# Substitutions in a minibinder against 5-formyltetrahydrofolate cyclo-ligase

The target is 5-formyltetrahydrofolate cyclo-ligase from Clostridia, an enzyme of folate metabolism. Its binder-facing site combines an arginine-rich helix, a polar loop and a strand-and-loop segment bearing methionine and tyrosine. All structures and binding effects described here come from computation, not measurement.

Target sequence: MDKNEVRQLIMNRRHELSDEDIEMQSELIIDRLKKSDIYKTSENVFLYMSYNREVDTYMLLSQCFMDGKKVYAPKVLSKTQMEFYCLSDENDLVSGYMGIMEPSDICDKAKIRDGLFIMPGLAFDYDFHRIGYGGGFYDRYLSEDNTFIKAALAFDFQLLESIPYEEHDLKPDYIITQTQFIRREN

Starting 94-residue binder: MKKNSYMTGKHYLKLVEEAMKFAEENGLISEEDRKEIEEKYDKMLELADKGLLNSKEFSRLYQDAMDYFTVARAESEELADLPMDFYLDVKKNQ

Backbone model:
């Protein structure tokens, strides 16, 4: 399969999930993450705001606030530029680009590139390749010097045996599903 | 006090409409996907007529409809840019 065939496969499978499936599986994924050393030792958490039938990162946002983490969420500023902004609480989010919730204009831009970074994606494989939505925003953001621990949150069906990739595509360091916690060995 | 979003349910309806028109005119979606998008768009219109633009059901329909453009957006820079161009235009007029 080429990348677009994988995108179509995953999108079709996402549409089969009920709201109850998303909630239950997301709870398992977030519980697995919050018990991990990568979460416990990170003071800063950079996370995307989930869209539609993705893993529900609002659950992670709530957990981060309860645990006193510094939380950052992205805002797309142009066709090519994305930046992260500090959230004080969930009410700092407003509806924006594509219907994705984004930080309001009162939020301060992130001054650091360190901590736990939650990577979005449509598909992953056991060699930690990632197929995203095609905009390249995360690849560009993460190309700058950083010390992030990069973790992907995914449902089991998004984790495939093998997917097409480019040699320079960024990989997560961890993949966490409702049934697995996998660390990249390199 | 937090500012409200620049984007509303009516804006998202229009976005689906414009994306669908562009994709159809350029042969970027299959007949099967077109029918799925139209079904969701029609249900969004019904909810809008009932004053339910802020409902969870409306948001799900919108997001599902936009998901069908994922492949087309990977194949067309113009379609990929359309949501950003639309968003920036809405903000300019606020």
């Amino acid at each position: 399969m080429d990348k677009n065939e994988v995108r179509q496969l995953i999108m079709n499978r996402r549409h089969e999930l009920s709201d109850e499936d998303i909630e239950m599986q997301s709870e398992l994924i977030i519980d697995r993450l919050k018990k991990s050393d990568i979460y416990k030792t990170s003071e800063n958490v950079f996370l995307y705001m989930s869209y539609n039938r993705e893993v529900d990162t609002y659950m992670l946002l709530s957990q981060c606030f309860m645990d006193g983490k510094k939380v950052y969420a992205p805002k797309v500023l142009s066709k090519t530029q994305m930046e992260f902004y500090c959230l004080s609480d969930e009410n700092d989010l407003v509806s924006g680009y594509m219907g994705i919730m984004e930080p309001s204009d009162i939020c301060d831009k992130a001054k650091i590139r360190d901590g736990l970074f939650i990577m979005p994606g449509l598909a992953f494989d056991y060699d930690f390749h990632r197929i995203g939505y095609g905009g390249g925003f995360y690849d560009r953001y993460l190309s700058e010097d950083n010390t992030f621990i990069k973790a992907a949150l995914a449902f089991d069906f998004q984790l495939l045996e093998s997917i097409p990739y480019e040699e320079h595509d960024l990989k997560p360091d961890y993949i966490i599903t409702q049934t697995q916690f996998i660390r990249r060995e390199n | 006090m937090k500012k409200n979003s620049y984007m509303t349910g009516k804006h998202y309806l229009k976005l689906v409409e414009e994306a669908m028109k562009f994709a159809e005119e350029n042969g970027l979606i299959s007949e099967e996907d077109r029918k799925e998008i139209e079904e969701k768009y029609d249900k969004m219109l019904e909810l809008a007529d009932k004053g339910l633009l802020n409902s969870k059901e409306f948001s799900r329909l919108y997001q599902d409809a936009m998901d069908y453009f994922t492949v087309a957006r990977a194949e067309s820079e113009e379609l990929a840019d359309l949501p950003m161009d639309f968003y920036l235009d809405v903000k300019k007029n606020q």

Each round modifies the reference, meaning the best design so far, and is compared with it.

## 1. R60K

The prediction for R60K is that binding is sharply down. Arg60, in binder helix 3, forms a salt bridge with target Asp19 and hydrogen-bonds to target Asn52. Lysine keeps the charge, but this variant has no reliable docked arrangement, so contacts cannot explain the loss. The starting design remains the reference.

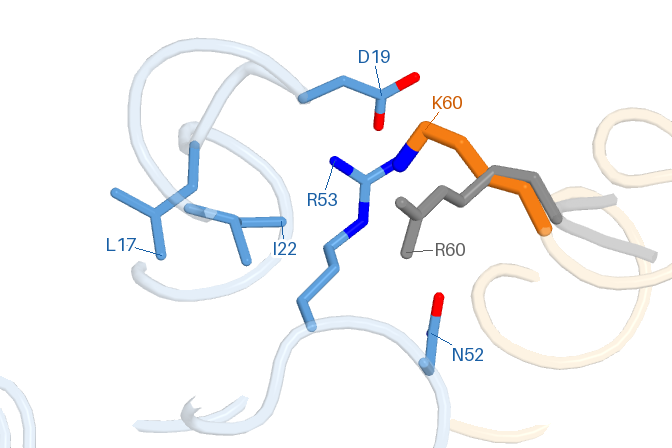
R60K overlaid on the reference pose near target Asp19, Asn52 and Arg53, with the old side chain gray, the new one orange and target residues blue. In every panel, a dashed line is a polar contact in that particular model; the discussion ignores those that don't recur across predictions.

## 2. M7Y/D81Y/Y87R

Incorporating M7Y/D81Y/Y87R is predicted to reduce affinity greatly. Binder Met7 rests against target Gly96 and binder Asp81 against target Lys79, while binder Tyr87 covers target Gly96 and Tyr97 and hydrogen-bonds to Glu102. The variant cannot be placed convincingly and is discarded. Losing the aromatic ring at 87 may contribute, but that change is not isolated.

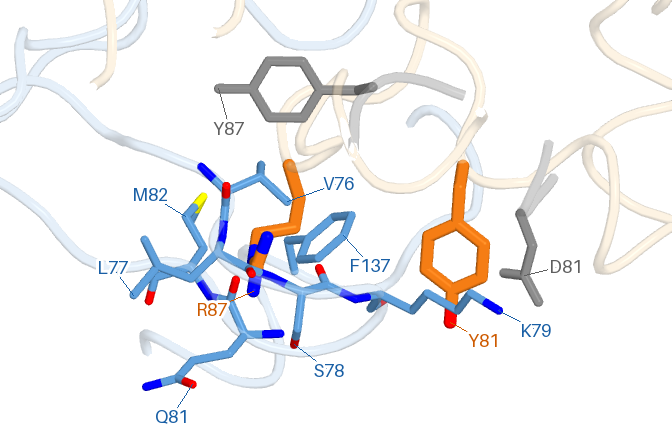
Y87R and D81Y overlaid on the reference pose near target Val76, Lys79 and Phe137.

## 3. M84V

In the model, M84V renders the binder far less sticky toward the target. Met84, in binder helix 4, nestles among target Val76, Ser78, Lys79 and Tyr97. Short, branched valine probably fits this recess poorly. No dependable complex emerges, and methionine stays.

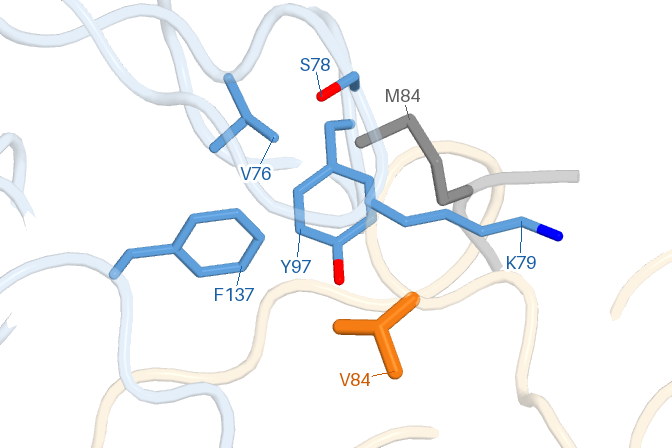
M84V overlaid on the reference pose among target Val76, Ser78, Lys79 and Tyr97.

## 4. K2A/E75N/D85Y

K2A/E75N/D85Y is predicted to leave the binder holding the target about as tightly. Binder position 2 makes no lasting contact either way. Asn75 trades the glutamate's hydrogen bond with target Asn4 for one with target Arg7, and Tyr85 gives up a salt bridge to target Lys79. The binder shifts, with gains and losses elsewhere that may cancel. The reference is unchanged.

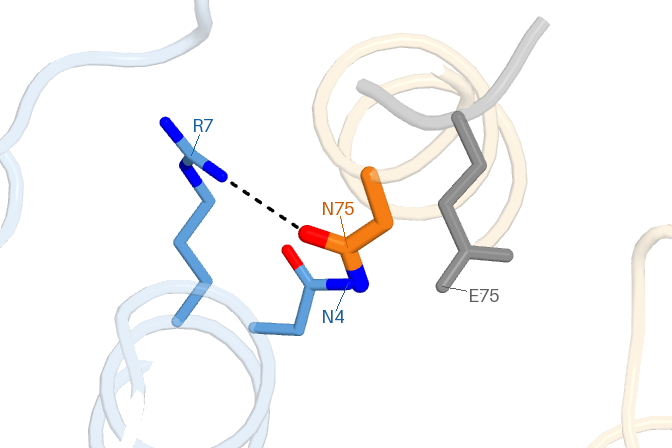
E75N beside target Asn4 and Arg7.

## 5. Y62H

For the Y62H variant, we expect binding to be much weaker than the reference's. Tyr62, in binder helix 3, lies against target Met98 and hydrogen-bonds to its backbone. The shorter histidine may be unable to do both. The variant has no well-defined placement and is dropped.

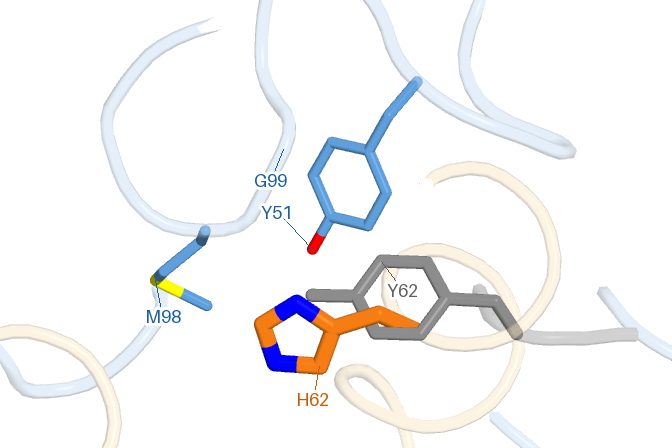
Y62H near target Tyr51, Met98 and Gly99.

## 6. Y12S/K56H/D64Y

The computed call for Y12S/K56H/D64Y is a steep fall in binding. Tyr12, in binder helix 1, hydrogen-bonds to target Ser95 and Gly96. Binder Asp64 bonds to target Asn52 and pairs with Arg53, whereas binder Lys56 has no stable partner. Lost reach at 12 or lost charge at 64 could explain why the variant fails to dock clearly. It is not retained.

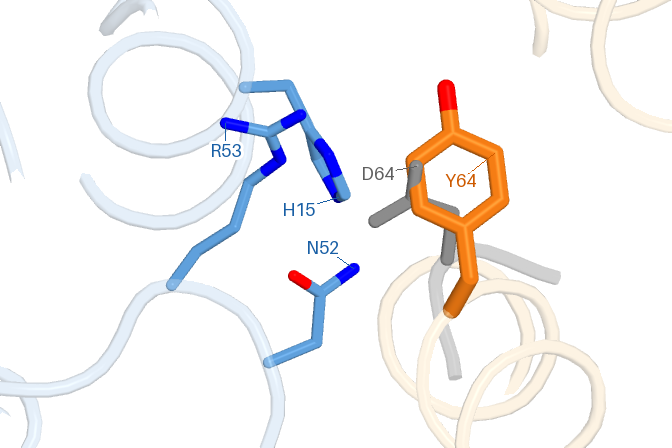
D64Y near target His15, Asn52 and Arg53.

## 7. R60Q/D64Q/D67Q

Introducing R60Q/D64Q/D67Q is expected to lower affinity severely. The original residues, along binder helix 3, form salt bridges with target Asp19, Arg53 and Arg14, respectively. Neutral glutamines yield no credible complex, suggesting that hydrogen bonding alone cannot replace this set of charges. The reference stands.

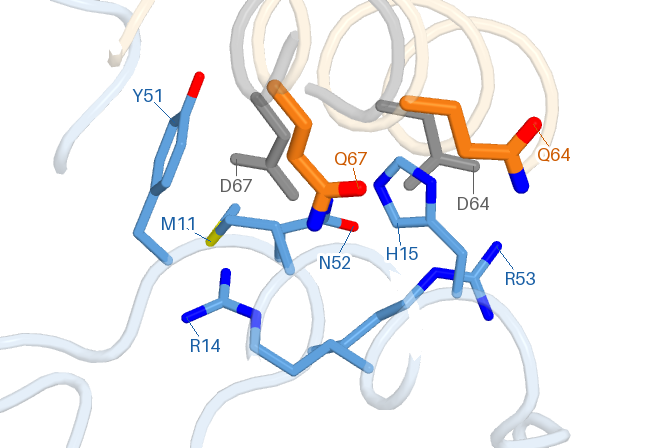
D67Q and D64Q overlaid on the reference pose near target Arg14, His15, Asn52 and Arg53.

## 8. M84F

As modelled, M84F makes the binder adhere far more weakly. Phenylalanine keeps the position hydrophobic, yet the variant finds no settled placement and is rejected. Together with M84V, this suggests that the recess around target Val76 and Tyr97 suits a slender, flexible chain better than a branched one or a rigid ring.

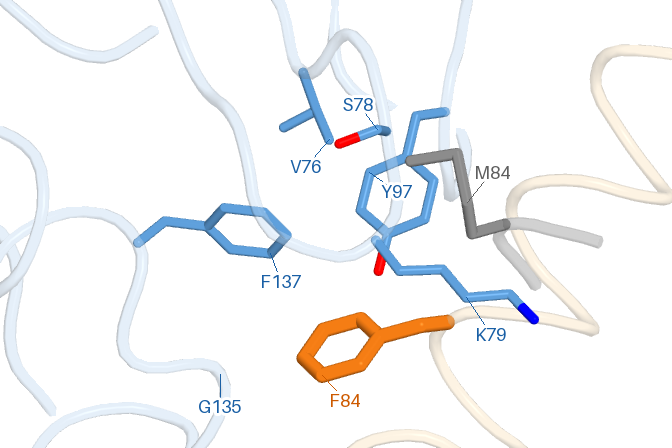
M84F overlaid on the reference pose among target Val76, Lys79, Tyr97 and Phe137.

## 9. S5W/Q63Y/D67N

S5W/Q63Y/D67N is predicted to leave the binder attached less tightly. In the binder's N-terminal loop, Trp5 loses the serine's hydrogen bond to the backbone of target Ser95. Binder Asn67 still bonds to target Asn52 but forfeits the Arg14 salt bridge and His15 hydrogen bond. These losses may outweigh the new contact between binder Tyr63 and target Gly99. None of the substitutions is kept.

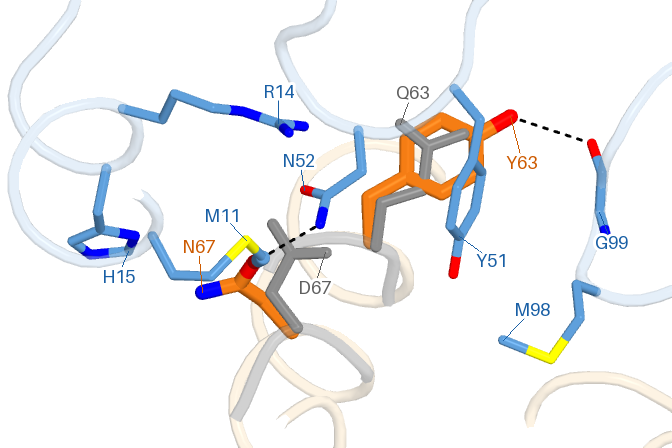
D67N and Q63Y near target Arg14, Tyr51, Asn52 and Gly99.

## 10. D67L

For D67L, we expect much weaker binding than for the reference. Binder Asp67 touches target Met11, pairs with Arg14 and hydrogen-bonds to His15 and Asn52. Leucine can make none of these polar interactions, which plausibly explains its lack of a reliable bound arrangement. Aspartate stays.

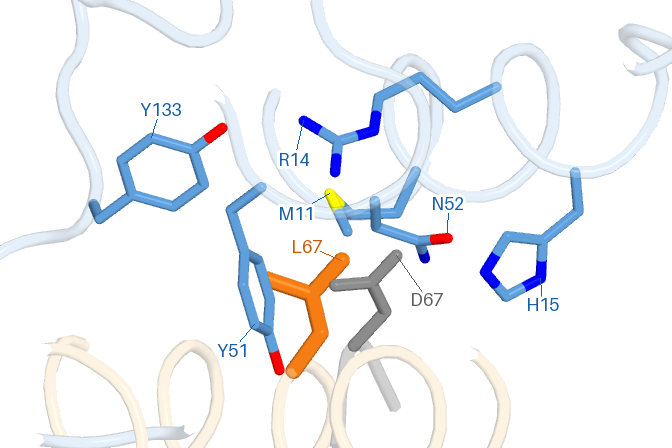
D67L overlaid on the reference pose near target Met11, Arg14, His15 and Asn52.

## 11. Q63F/P83V/K92A

The prediction for Q63F/P83V/K92A is that binding is up. Binder Phe63 gives up a hydrogen bond to target Asn52, but still lies against Tyr51 and Asn52 and now reaches Gly99. Binder Val83 touches target Tyr97 as well as Met98, while position 92 remains without a steady partner. Elsewhere, binder Tyr6 gains hydrogen bonds to target Ser95 and Asp105, although binder Tyr12 and Arg73 lose hydrogen bonding to target Gly96 and Tyr97, respectively. Broader nonpolar contact may underlie the gain. This variant becomes the reference.

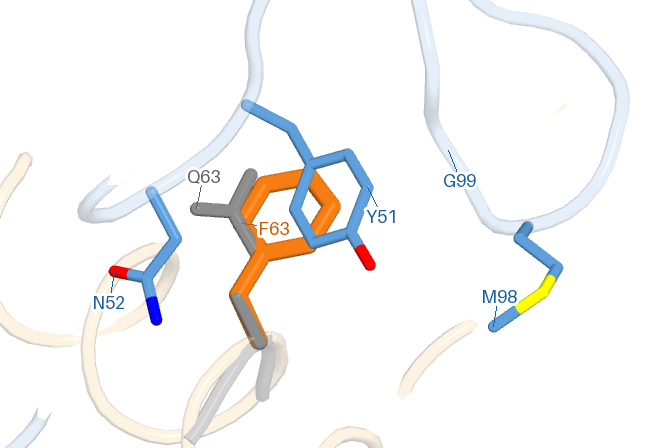
Q63F near target Tyr51, Asn52, Met98 and Gly99.

## 12. V83P

Incorporating the reversion V83P is predicted to reduce affinity. Proline retains contact with target Met98 but not Tyr97, and binder Tyr6 and Met7 lose backbone hydrogen bonds to target Ser95. This isolates a contribution from Val83, which is kept; it may steady the binder across this whole target segment.

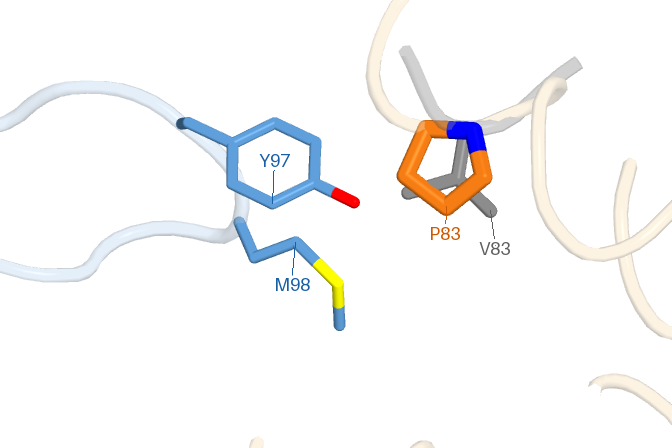
V83P beside target Tyr97 and Met98.

## 13. Y62F/E75G/D81E

In the model, Y62F/E75G/D81E renders the binder much less sticky. Without the hydroxyl, binder Phe62 loses the hydrogen bond to target Met98 and only grazes it. Binder Gly75 and Glu81 scarcely reach target Asn4 and Lys79, respectively, and the N-terminal loop loses contacts too. The result echoes Y62H, although the substitutions cannot be separated. The reference is retained.

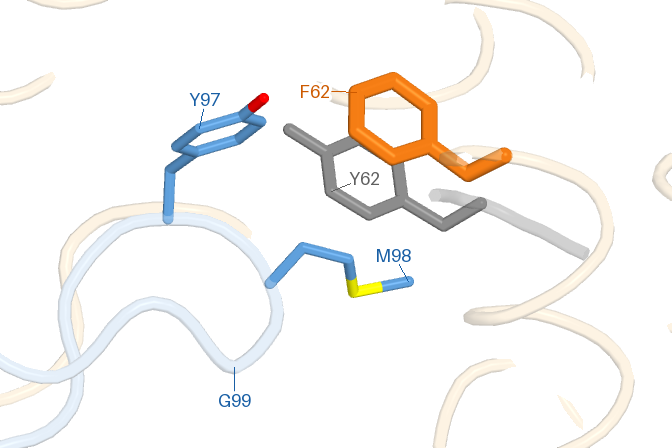
Y62F near target Tyr97, Met98 and Gly99.

## 14. S5N

S5N is expected to leave the binder bound about as tightly. Like serine, asparagine touches target Ser95 and hydrogen-bonds to its backbone, so either small polar residue seems adequate here. Serine is carried forward.

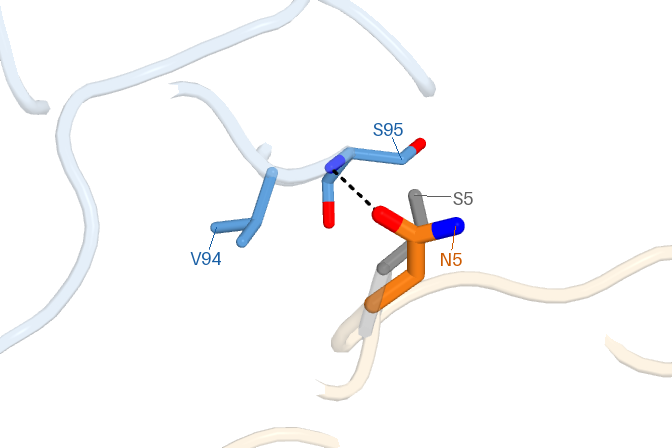
S5N beside target Val94 and Ser95.

## 15. Y6I/R73T/E75H

For Y6I/R73T/E75H, we expect binding far below the reference's. Binder Ile6 keeps the backbone bond to target Ser95 but loses the tyrosine's contacts with Val94 and Asp105. Binder Thr73 no longer reaches target Met98, whereas His75 preserves a hydrogen bond to target Asn4. Neighboring loop contacts also disappear. Shorter side chains at 6 and 73 are plausible causes, and the variant is set aside.

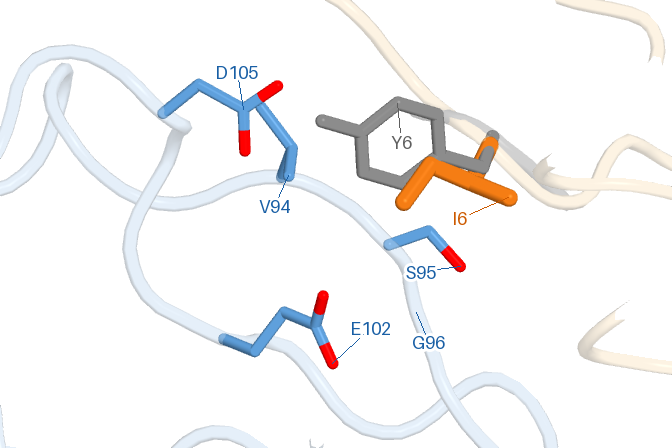
Y6I near target Val94, Ser95 and Asp105.

## 16. R60K

The computed call for R60K on the current reference is that binding rises. Binder Lys60 keeps the salt bridge to target Asp19 and drops the Asn52 hydrogen bond. It no longer presses against the like-charged target Arg53, though it remains close. Binder Thr70 and Val71 gain contacts with target Tyr133 and Arg7, respectively, while some contacts with target His15 and Ser95 are lost.

The contrast with round 1 is not clearly explained by the contacts; the substitutions from round 11 may make arginine's hydrogen bonding dispensable. This variant becomes the reference.

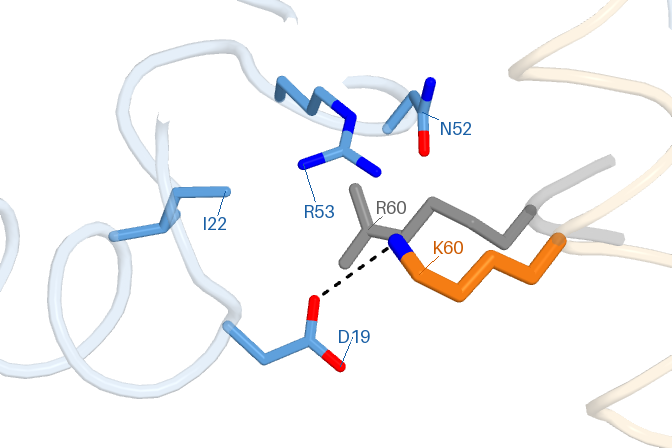
R60K near target Asp19, Ile22, Asn52 and Arg53.

## 17. S5N/E17K/E77K

Adding S5N/E17K/E77K is predicted to cut affinity sharply. Binder position 5 only brushes the target, and positions 17 and 77 have no persistent contact before or after, yet binder Tyr6 loses its hydrogen bonds to target Ser95 and Asp105. Direct contacts do not explain this. The charge reversals might disturb the binder or disfavor its approach to a site rich in basic residues. The reference stands.

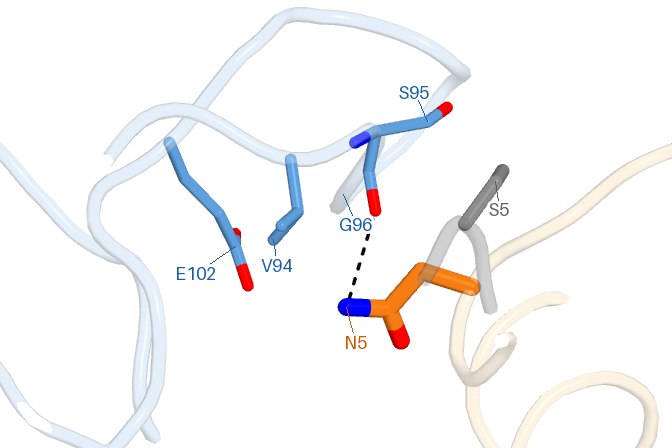
S5N near target Val94, Ser95 and Gly96.

## What the target asks of a binder

The best design is that of round 16, carrying R60K/Q63F/P83V/K92A. It has a well-defined modelled interface and is predicted to bind far better than the starting design.

Final sequence: MKKNSYMTGKHYLKLVEEAMKFAEENGLISEEDRKEIEEKYDKMLELADKGLLNSKEFSKLYFDAMDYFTVARAESEELADLVMDFYLDVKANQ

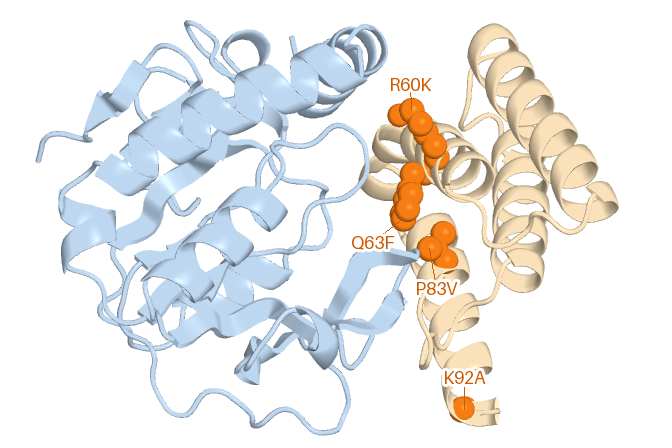
The final complex, with the target pale blue, the binder pale orange and side chains that differ from the start as orange spheres.

The predictions favor a binder whose helix 3 matches the target's charges: aspartates at 64 and 67 facing target Arg53 and Arg14, and a positive residue at 60 facing target Asp19. Lysine is preferred at 60 only in the background containing Q63F/P83V/K92A.

Around target Tyr97 and Met98, they favor close packing from a flexible methionine at binder position 84, valine rather than proline at 83, and a tyrosine at 62 that can bond to the target backbone. Binder Phe63 and the tyrosines at 6, 12 and 87 extend this interface, although each is varied only alongside other substitutions. Position 5 accepts serine or asparagine when tested alone.

The predictions disfavor neutralizing the helix 3 charges together, placing leucine at 67, putting valine or phenylalanine at 84, and replacing Tyr62. They also suggest caution with acid-to-lysine substitutions, even outside the interface.